Shaping a nanobody to the surface of a dihydrofolate reductase

A binder for this site on a Bacillota dihydrofolate reductase has to meet several kinds of chemistry at once. Lysines and an arginine lie among nonpolar prolines and leucines, while a nearby loop presents an aspartate and exposed backbone. Covering the nonpolar groups can displace water from the polar ones, which then need new partners. All the structures and outcomes described here are computed predictions, and none has been tested by experiment.

The target sequence is: MKNLYMIVAMTEKTRAIGKNNDMLYHLPEDLKYFKQTTQGHTIVIGYNTYMSFPKRPLPNRKNIVLTRKNRVIEGVEILHSIEEVLDYAKVHSEEQIFICGGDTIYEQFMPYVSKLYLTVIEEETPVEAEAFFPEVDTDVWKKTEENPSKEWNGTTPNYTFTVWEKR

The starting nanobody is: DVQLVESGGGLVQPGGSLRLSCAASGDVSSIVRTGWYRQAPGKQRELVATISRGDVTNYADSVKGRFTISRDNAKNTVYLQMNSLRPEDTAVYYCNAVAIDDDMDPNEYWGQGTLVTVSS

Folding the sequences together gives this model.
Amino acid sequence: MKNLYMIVAMTEKTRAIGKNNDMLYHLPEDLKYFKQTTQGHTIVIGYNTYMSFPKRPLPNRKNIVLTRKNRVIEGVEILHSIEEVLDYAKVHSEEQIFICGGDTIYEQFMPYVSKLYLTVIEEETPVEAEAFFPEVDTDVWKKTEENPSKEWNGTTPNYTFTVWEKR
Amino acid sequence: DVQLVESGGGLVQPGGSLRLSCAASGDVSSIVRTGWYRQAPGKQRELVATISRGDVTNYADSVKGRFTISRDNAKNTVYLQMNSLRPEDTAVYYCNAVAIDDDMDPNEYWGQGTLVTVSS
Repeated sequence: MKNLYMIVAMTEKTRAIGKNNDMLYHLPEDLKYFKQTTQGHTIVIGYNTYMSFPKRPLPNRKNIVLTRKNRVIEGVEILHSIEEVLDYAKVHSEEQIFICGGDTIYEQFMPYVSKLYLTVIEEETPVEAEAFFPEVDTDVWKKTEENPSKEWNGTTPNYTFTVWEKR
Repeated sequence: DVQLVESGGGLVQPGGSLRLSCAASGDVSSIVRTGWYRQAPGKQRELVATISRGDVTNYADSVKGRFTISRDNAKNTVYLQMNSLRPEDTAVYYCNAVAIDDDMDPNEYWGQGTLVTVSS
């Protein structure tokens, strides 16, 4: 899908993304990047990941929560399957749609997305994690942008903003 | 806005223990990560430990196994339990929080610091 993307922060060596339905790292520049990249657009997010945000719905963007259960959330569109999200993307072909996790959501949407926004975090000792991003096959995906973080204070891991597109 | 107040610093002998407290006030529900940093005289500020809203913890290698970070949500307070203290742990310890405001802007907040001195 030309208008369907993924956005995630993951560790370089293990592709770790979270634990306890929370991010492993809370890097201010990455949080700002997430805001700037997705604002004005549409996000699709799994229920548990949505509920982990301190402020909901996420402002200045359309929130779609993906859940199999019958739920009603004020200010949020509920979709129940991957197929419903794909149908939404086809009908709204001028919208940019960002898949925001969690791990099973990333895995299910990987065949359908056309662009990956990956923040890649370098760490010396991997932190314990429970959720991981799917393997990025470099025969299928090519890196088209690479921007190292500007915050080098010796107290946070180094990270790089990358954008990937299908070859 | 978020305000952070540290307490619990002091003078302690090598091998001793201290517990630091960081009390948060203001828009505390916006906090996604709280942490402890330290700065020794003439050195750069360094990370000690962090705890996320979801209880994900991270520690600097130099303190693993000796320091424990924890949170009491009822008191809006984050603790740093420091055991087996060494002279090289001597520093001003700062509480730090990362919060997400109503516009999804990340903001960092810092306390004024509390001095820990480890000396015989």

Residues are numbered sequentially along each chain, not by an antibody scheme. Each step alters the incumbent, the best design so far, and is judged against it.

The first step is V98I in the binder's CDR3, where valine rests against target P28. With this substitution, the binder is predicted to bind better. Isoleucine keeps the P28 contact, and binder I100 now reaches target P54, although binder R53 also comes near the like charge of target R56. The extra carbon probably fills the nonpolar contact more fully while keeping valine's branched shape. V98I is carried forward.

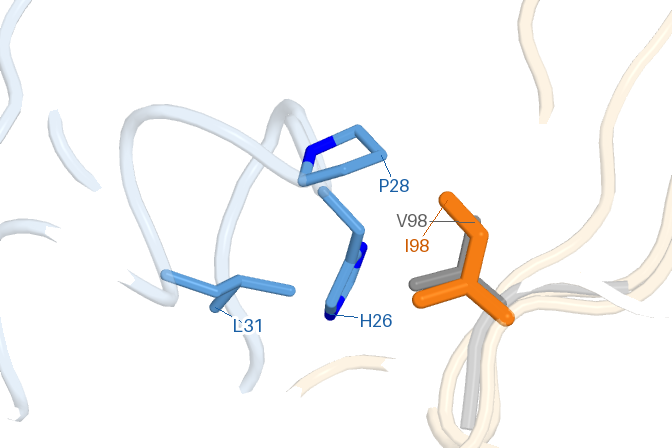
V98I beside target H26, P28 and L31, with the old side chain gray, the new one orange and the target's residues blue, as in all the close-ups. The close-ups each come from a single predicted structure, whose polar contacts are dashed; the text counts only contacts that most of the models share.

Step two combines R33S in CDR1 with E108Y in CDR3. Binder R33 lies against target H26 and hydrogen-bonds to its backbone, while E108 touches target P28. The prediction is essentially no change in binding. Serine still touches H26 without the hydrogen bond, and tyrosine still meets P28. Binder I98 gains contact with H26, but I100 leaves target P54. Neither original side chain seems indispensable, though opposing effects could be cancelling. The incumbent stays.

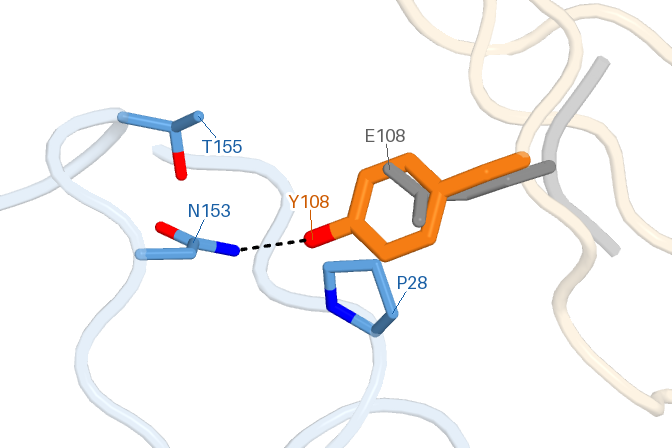
E108Y with target P28, N153 and T155.

Step three makes V56F in CDR2 together with E108M. The binder's valine sits against target K19 and L24, and the glutamate against P28. The pair is a large predicted loss for binding and is discarded. Phenylalanine leaves K19 and lies against target L24, Y25 and V127, while methionine moves to target W152. Binder N58 loses its hydrogen bond to the L24 backbone. The bulky ring may displace CDR2, but either substitution could be responsible.

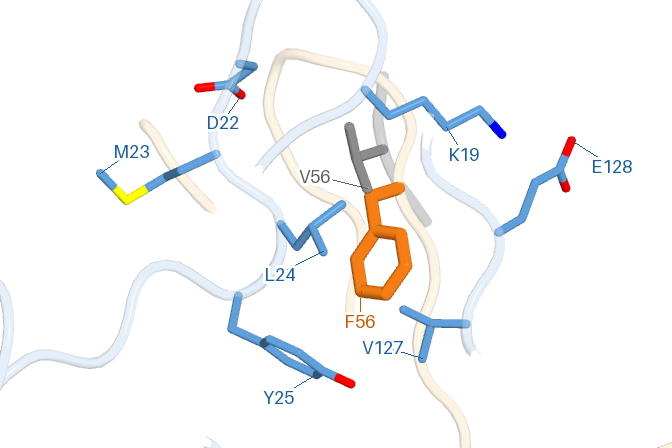
V56F with target K19, D22, M23, L24, Y25, V127 and E128.

Step four pairs S52V in CDR2 with D103S in CDR3. Binder S52 hydrogen-bonds to target D22, and D103 makes a backbone hydrogen bond to target K35. This mutant should bind far less avidly than the incumbent, which is retained. The K35 bond survives, but valine has no hydroxyl to offer D22 and touches target H26 instead. The rest of CDR2 rearranges its contacts: R53 trades target P54 for a hydrogen bond to the backbone of the target's own S52, and N58 loses its bond to target L24. Suspicion falls on S52V, although the pair cannot be separated.

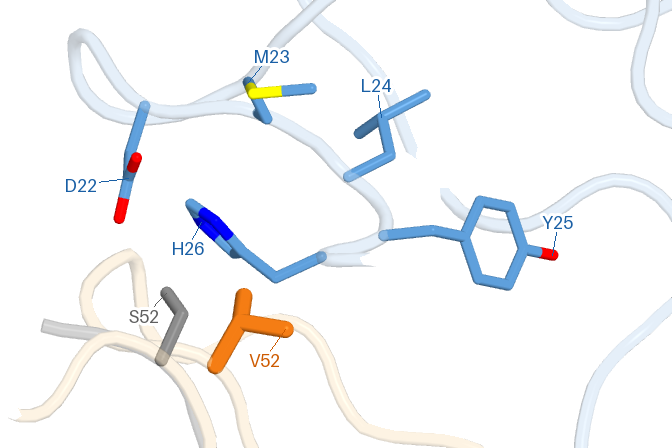
S52V with target D22, M23, L24, Y25 and H26.

Step five is V56L alone, lengthening the binder side chain that touches target K19 and L24. Following this change, the binder is expected to hold the target less tightly. Leucine keeps both neighbours, yet binder N58 and R33 lose their hydrogen bonds to the target backbone, and I100 loses target P54. Even a conservative replacement seems able to shift the way the nanobody sits. Valine stays.

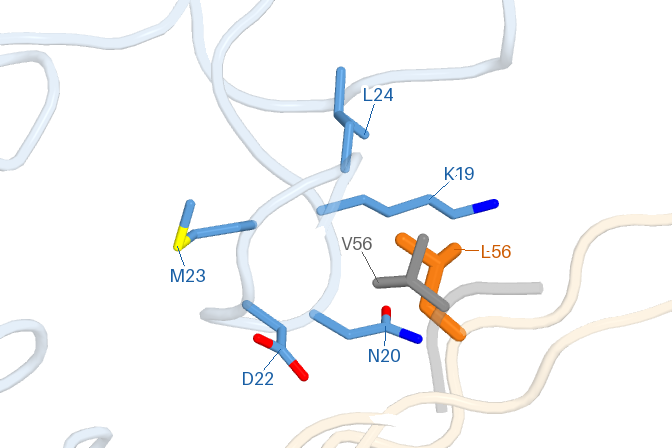
V56L with target K19, N20, D22, M23 and L24.

Step six introduces G54A in CDR2 and E108V. The backbone of binder G54 hydrogen-bonds to target N20 and D22, and E108 rests on target P28. As for this pair, the modelled binding ends up far worse, and it is dropped. The variant cannot be placed reliably on the target, so its contacts are unknown. Glycine permits close approaches and backbone angles that a methyl group hinders, which may matter here, but E108V could also contribute.

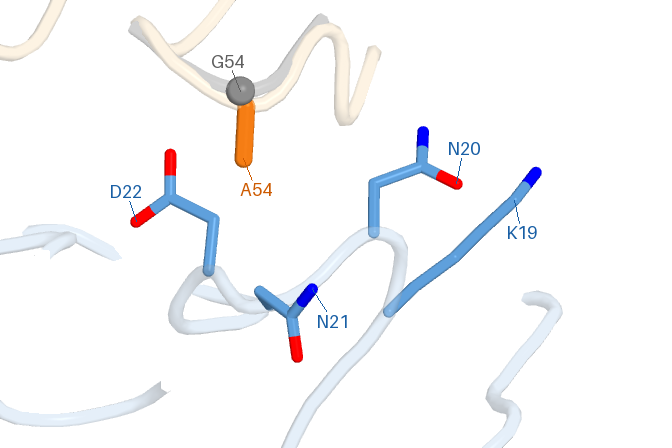
G54A, laid onto the earlier design's pose, with target K19, N20, N21 and D22.

Step seven combines V56A and N58W, both in CDR2. The valine touches target K19 and L24, and the asparagine hydrogen-bonds to the L24 backbone. The predicted effect is a sharp reduction in binding. Alanine reaches only L24, and tryptophan lies against target Y25 without making the backbone bond. An added aromatic contact apparently cannot repay what the two original residues provided. The incumbent stands.

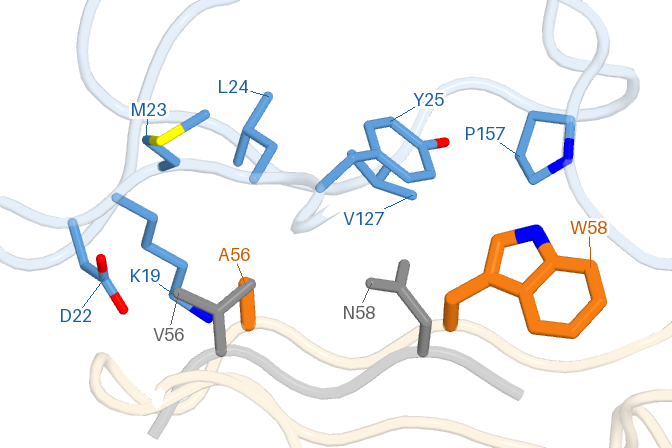
N58W and V56A with target K19, D22, M23, L24, Y25, V127 and P157.

Step eight joins V56A to S52W, replacing both the binder's contact with target K19 and L24 and its serine hydrogen bond to target D22. The combination is a large loss for predicted binding and is set aside. No dependable binding arrangement emerges. Tryptophan may be too large for the serine's place, and alanine too small for the valine's, but their shares are unknown.

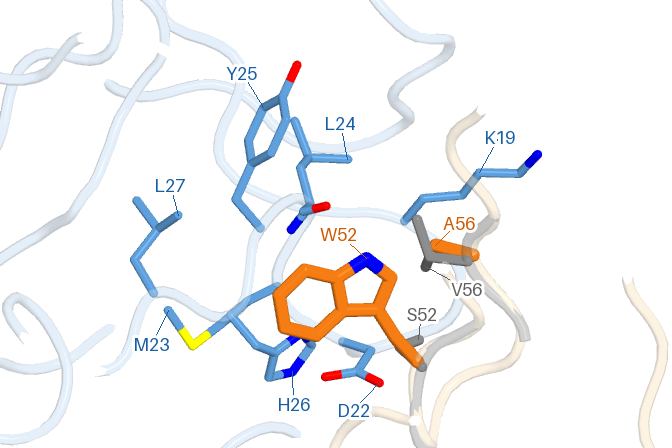
S52W and V56A, laid onto the earlier design's pose, with target K19, D22, M23, L24, Y25, H26 and L27.

Step nine makes S52N alone, exchanging the binder hydroxyl that bonds to target D22 for an amide. The mutant should bind much less avidly than the incumbent. Asparagine nevertheless keeps a hydrogen bond to D22, adds one to the target M23 backbone, and presses against D22 and H26. These contacts do not explain the result. Since valine, tryptophan and asparagine are all larger than serine, limited room is a plausible common cause, and serine is kept.

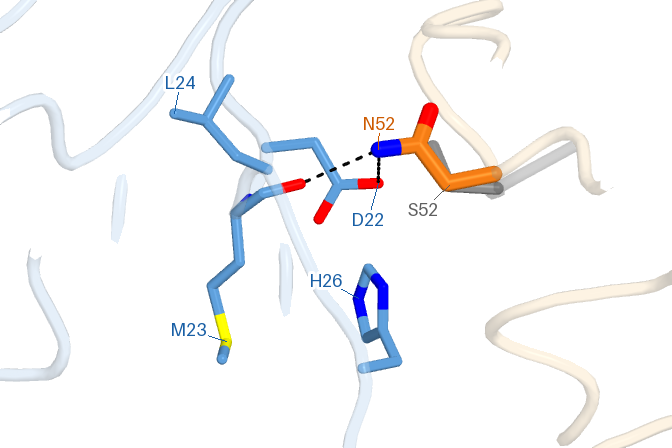
S52N with target D22, M23, L24 and H26.

Step ten is P106D in CDR3, where the binder's proline nestles against target P28, L31 and K32. After this substitution, the binder is expected to bind far less tightly, and its position on the target becomes uncertain. Although aspartate might seem a partner for K32, it puts a charge against a largely nonpolar patch and removes the ring that restrains the loop. Either cost could account for the result. Proline remains.

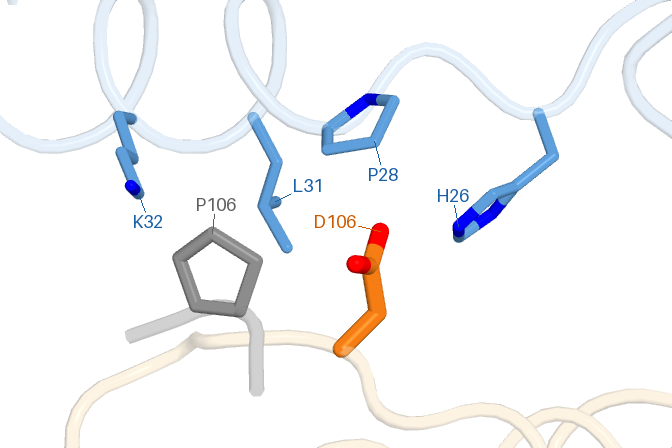
P106D with target H26, P28, L31 and K32.

Step eleven is V32P in CDR1, at a valine that spans target H26 and P54. Here the binder ends up with much worse predicted binding. Proline touches H26 but no longer reaches P54, and its constrained backbone may also distort the loop. The substitution is not kept.

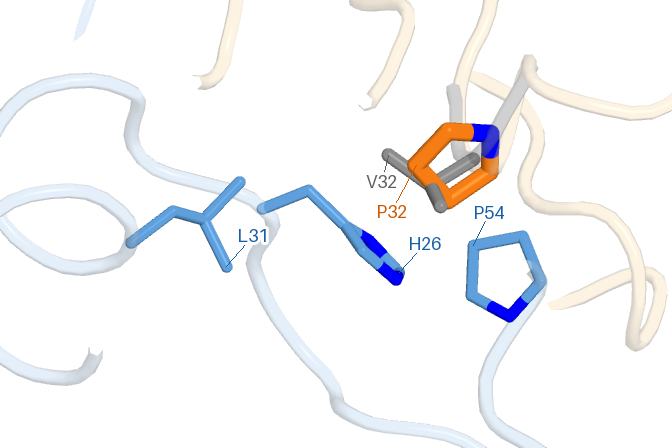
V32P with target H26, L31 and P54.

Step twelve combines R33D with D55S in CDR2. Binder R33 contacts target H26 and bonds to its backbone, while D55 only grazes target N20. The pair is predicted to enhance binding. Aspartate stays against H26 without the hydrogen bond, and serine remains at the fringe of N20, so no new contact explains the gain. Charge may: aspartate could suit the target's basic groups better than arginine, while D55S removes a negative charge from the loop facing target D22. Neither is tested alone, and both enter the incumbent.

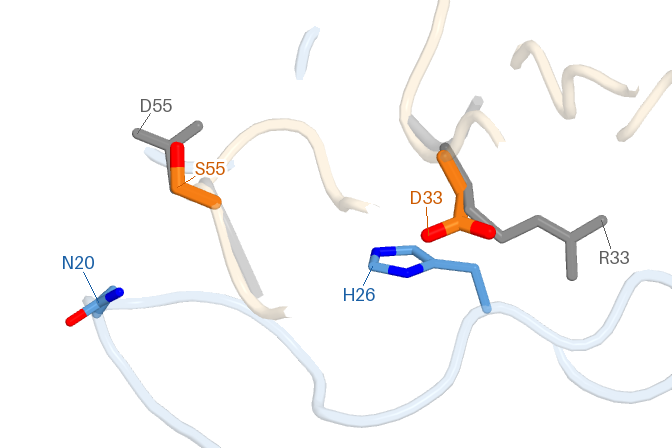
R33D and D55S with target N20 and H26.

Step thirteen makes D102E and M104N in CDR3. Binder D102 forms a salt bridge with target K55, and M104 lies among target F34, K35, L58, P59 and R61. Together the substitutions are a predicted gain for binding. The longer glutamate keeps the salt bridge and also lies along K55. Asparagine gives up F34 and L58, retains the other neighbours and hydrogen-bonds to R61. Elsewhere, binder N58 gains target Y25 and I100 loses target L31. A better match to the basic side chains may outweigh the lost nonpolar contact, though the credit belongs to the pair. Both are carried forward.

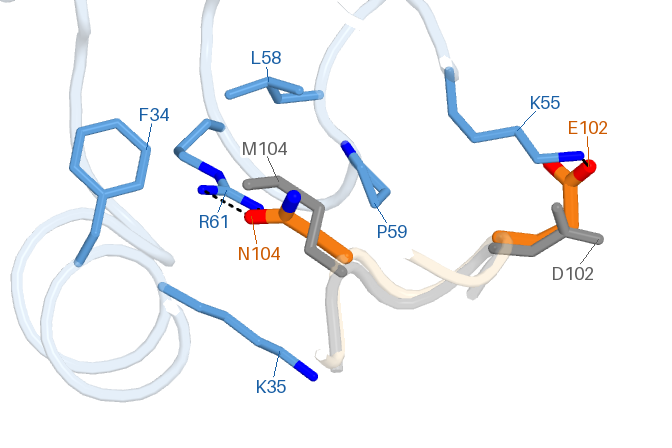
M104N and D102E with target F34, K35, K55, L58, P59 and R61.

Step fourteen pairs N58T with D105Y in CDR3. Binder N58 bonds to the target L24 backbone and touches Y25, while D105 lies against target K35 in a salt bridge. This mutant should bind far less avidly than the incumbent and is discarded. Threonine contacts target V127 instead, and tyrosine rests on target K32 and K35. Both polar interactions are gone, and the new packing seems a poor exchange for them.

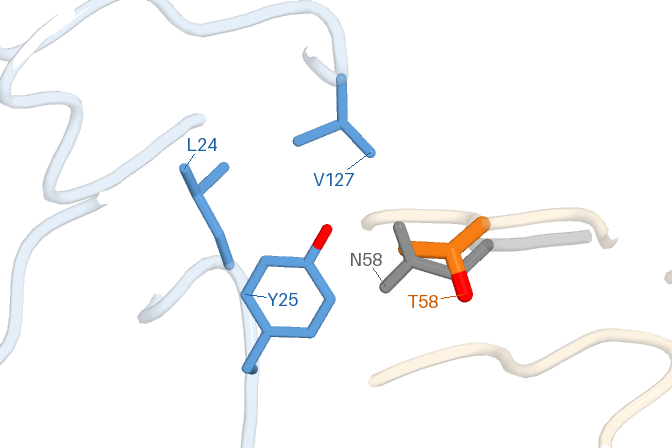
N58T with target L24, Y25 and V127.

Step fifteen combines S30R in CDR1 with P106E. Binder S30 lightly brushes target P54 and K55, and P106 sits against target P28, L31 and K32. Following these substitutions, binding is expected to be much weaker, and the model finds no trustworthy placement. The result echoes P106D, suggesting again that an acid cannot stand in for this proline, although arginine near K55 may add repulsion. The incumbent is unchanged.

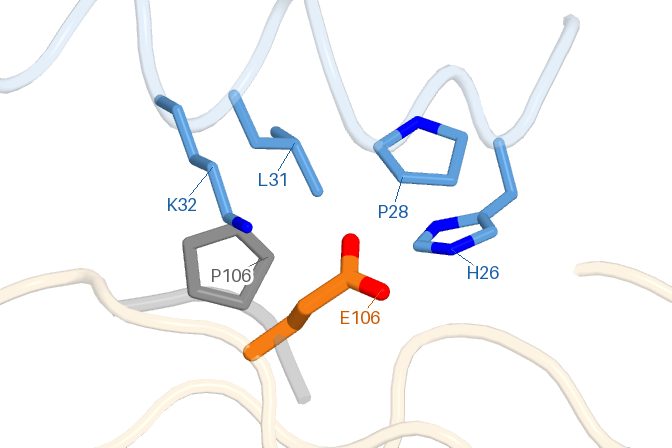
P106E with target H26, P28, L31 and K32.

Step sixteen is D105N, which neutralizes the binder aspartate paired with target K35. As for this substitution, the binder is predicted to bind about as well as before. Asparagine still lies against K35 and replaces the salt bridge with a hydrogen bond. A polar partner therefore seems sufficient, which hints that the loss in step fourteen arose from N58T or the tyrosine's bulk rather than from the missing charge. The incumbent keeps its aspartate.

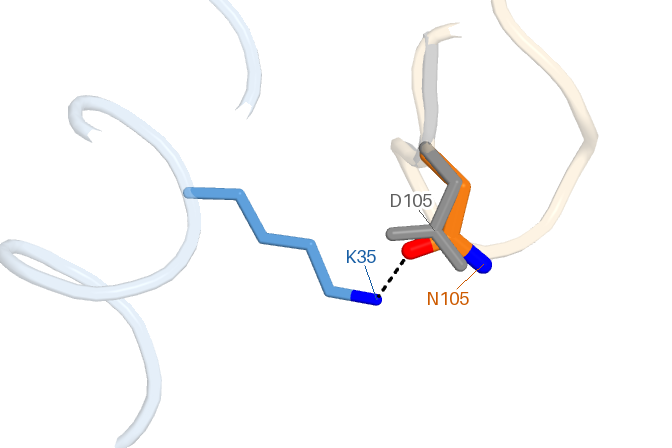
D105N with target K35.

The best design is the one reached in step thirteen, carrying R33D, D55S, V98I, D102E and M104N. Its interface is modelled with confidence, and it is predicted to bind far better than the starting nanobody.

Its sequence is: DVQLVESGGGLVQPGGSLRLSCAASGDVSSIVDTGWYRQAPGKQRELVATISRGSVTNYADSVKGRFTISRDNAKNTVYLQMNSLRPEDTAVYYCNAIAIDEDNDPNEYWGQGTLVTVSS

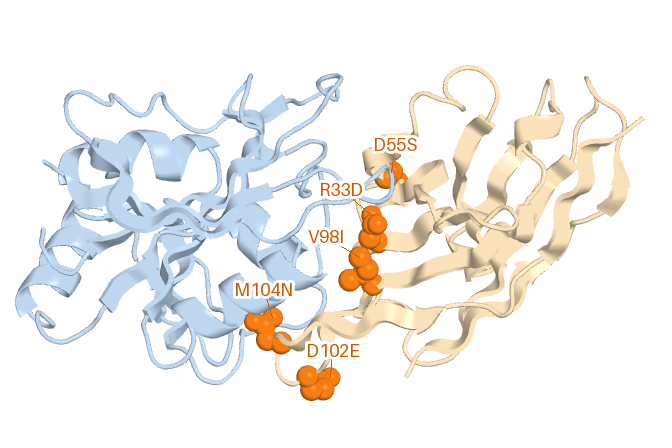
The whole final complex, with the target pale blue, the binder pale orange and the side chains that differ from the start shown as orange spheres.

Along the target loop from K19 to H26, the predictions favor a compact, closely fitted CDR2. That means serine at binder position 52 for target D22, glycine at 54 for backbone bonds to N20 and D22, valine at 56 against K19 and L24, and asparagine at 58 for the L24 backbone. Larger residues at 52 and 56 are best avoided, and every variant that lacks the bond from 58 to L24 fares worse. The evidence for positions 54 and 58 comes only from paired substitutions and such indirect losses.

Against target H26, P28, L31 and P54, the predictions favor nonpolar side chains of the right shape: valine rather than proline at binder position 32, isoleucine at 98, and proline rather than an acid at 106. The target's basic residues suit acidic or polar partners, with binder D27 and E102 at K55, N104 at R61, and either aspartate or asparagine at 105 for K35. Aspartate at 33 and serine at 55 are favored as a pair. Throughout, added bulk or extra contacts offer no assurance of better predicted binding, especially when they disturb the fit of CDR2.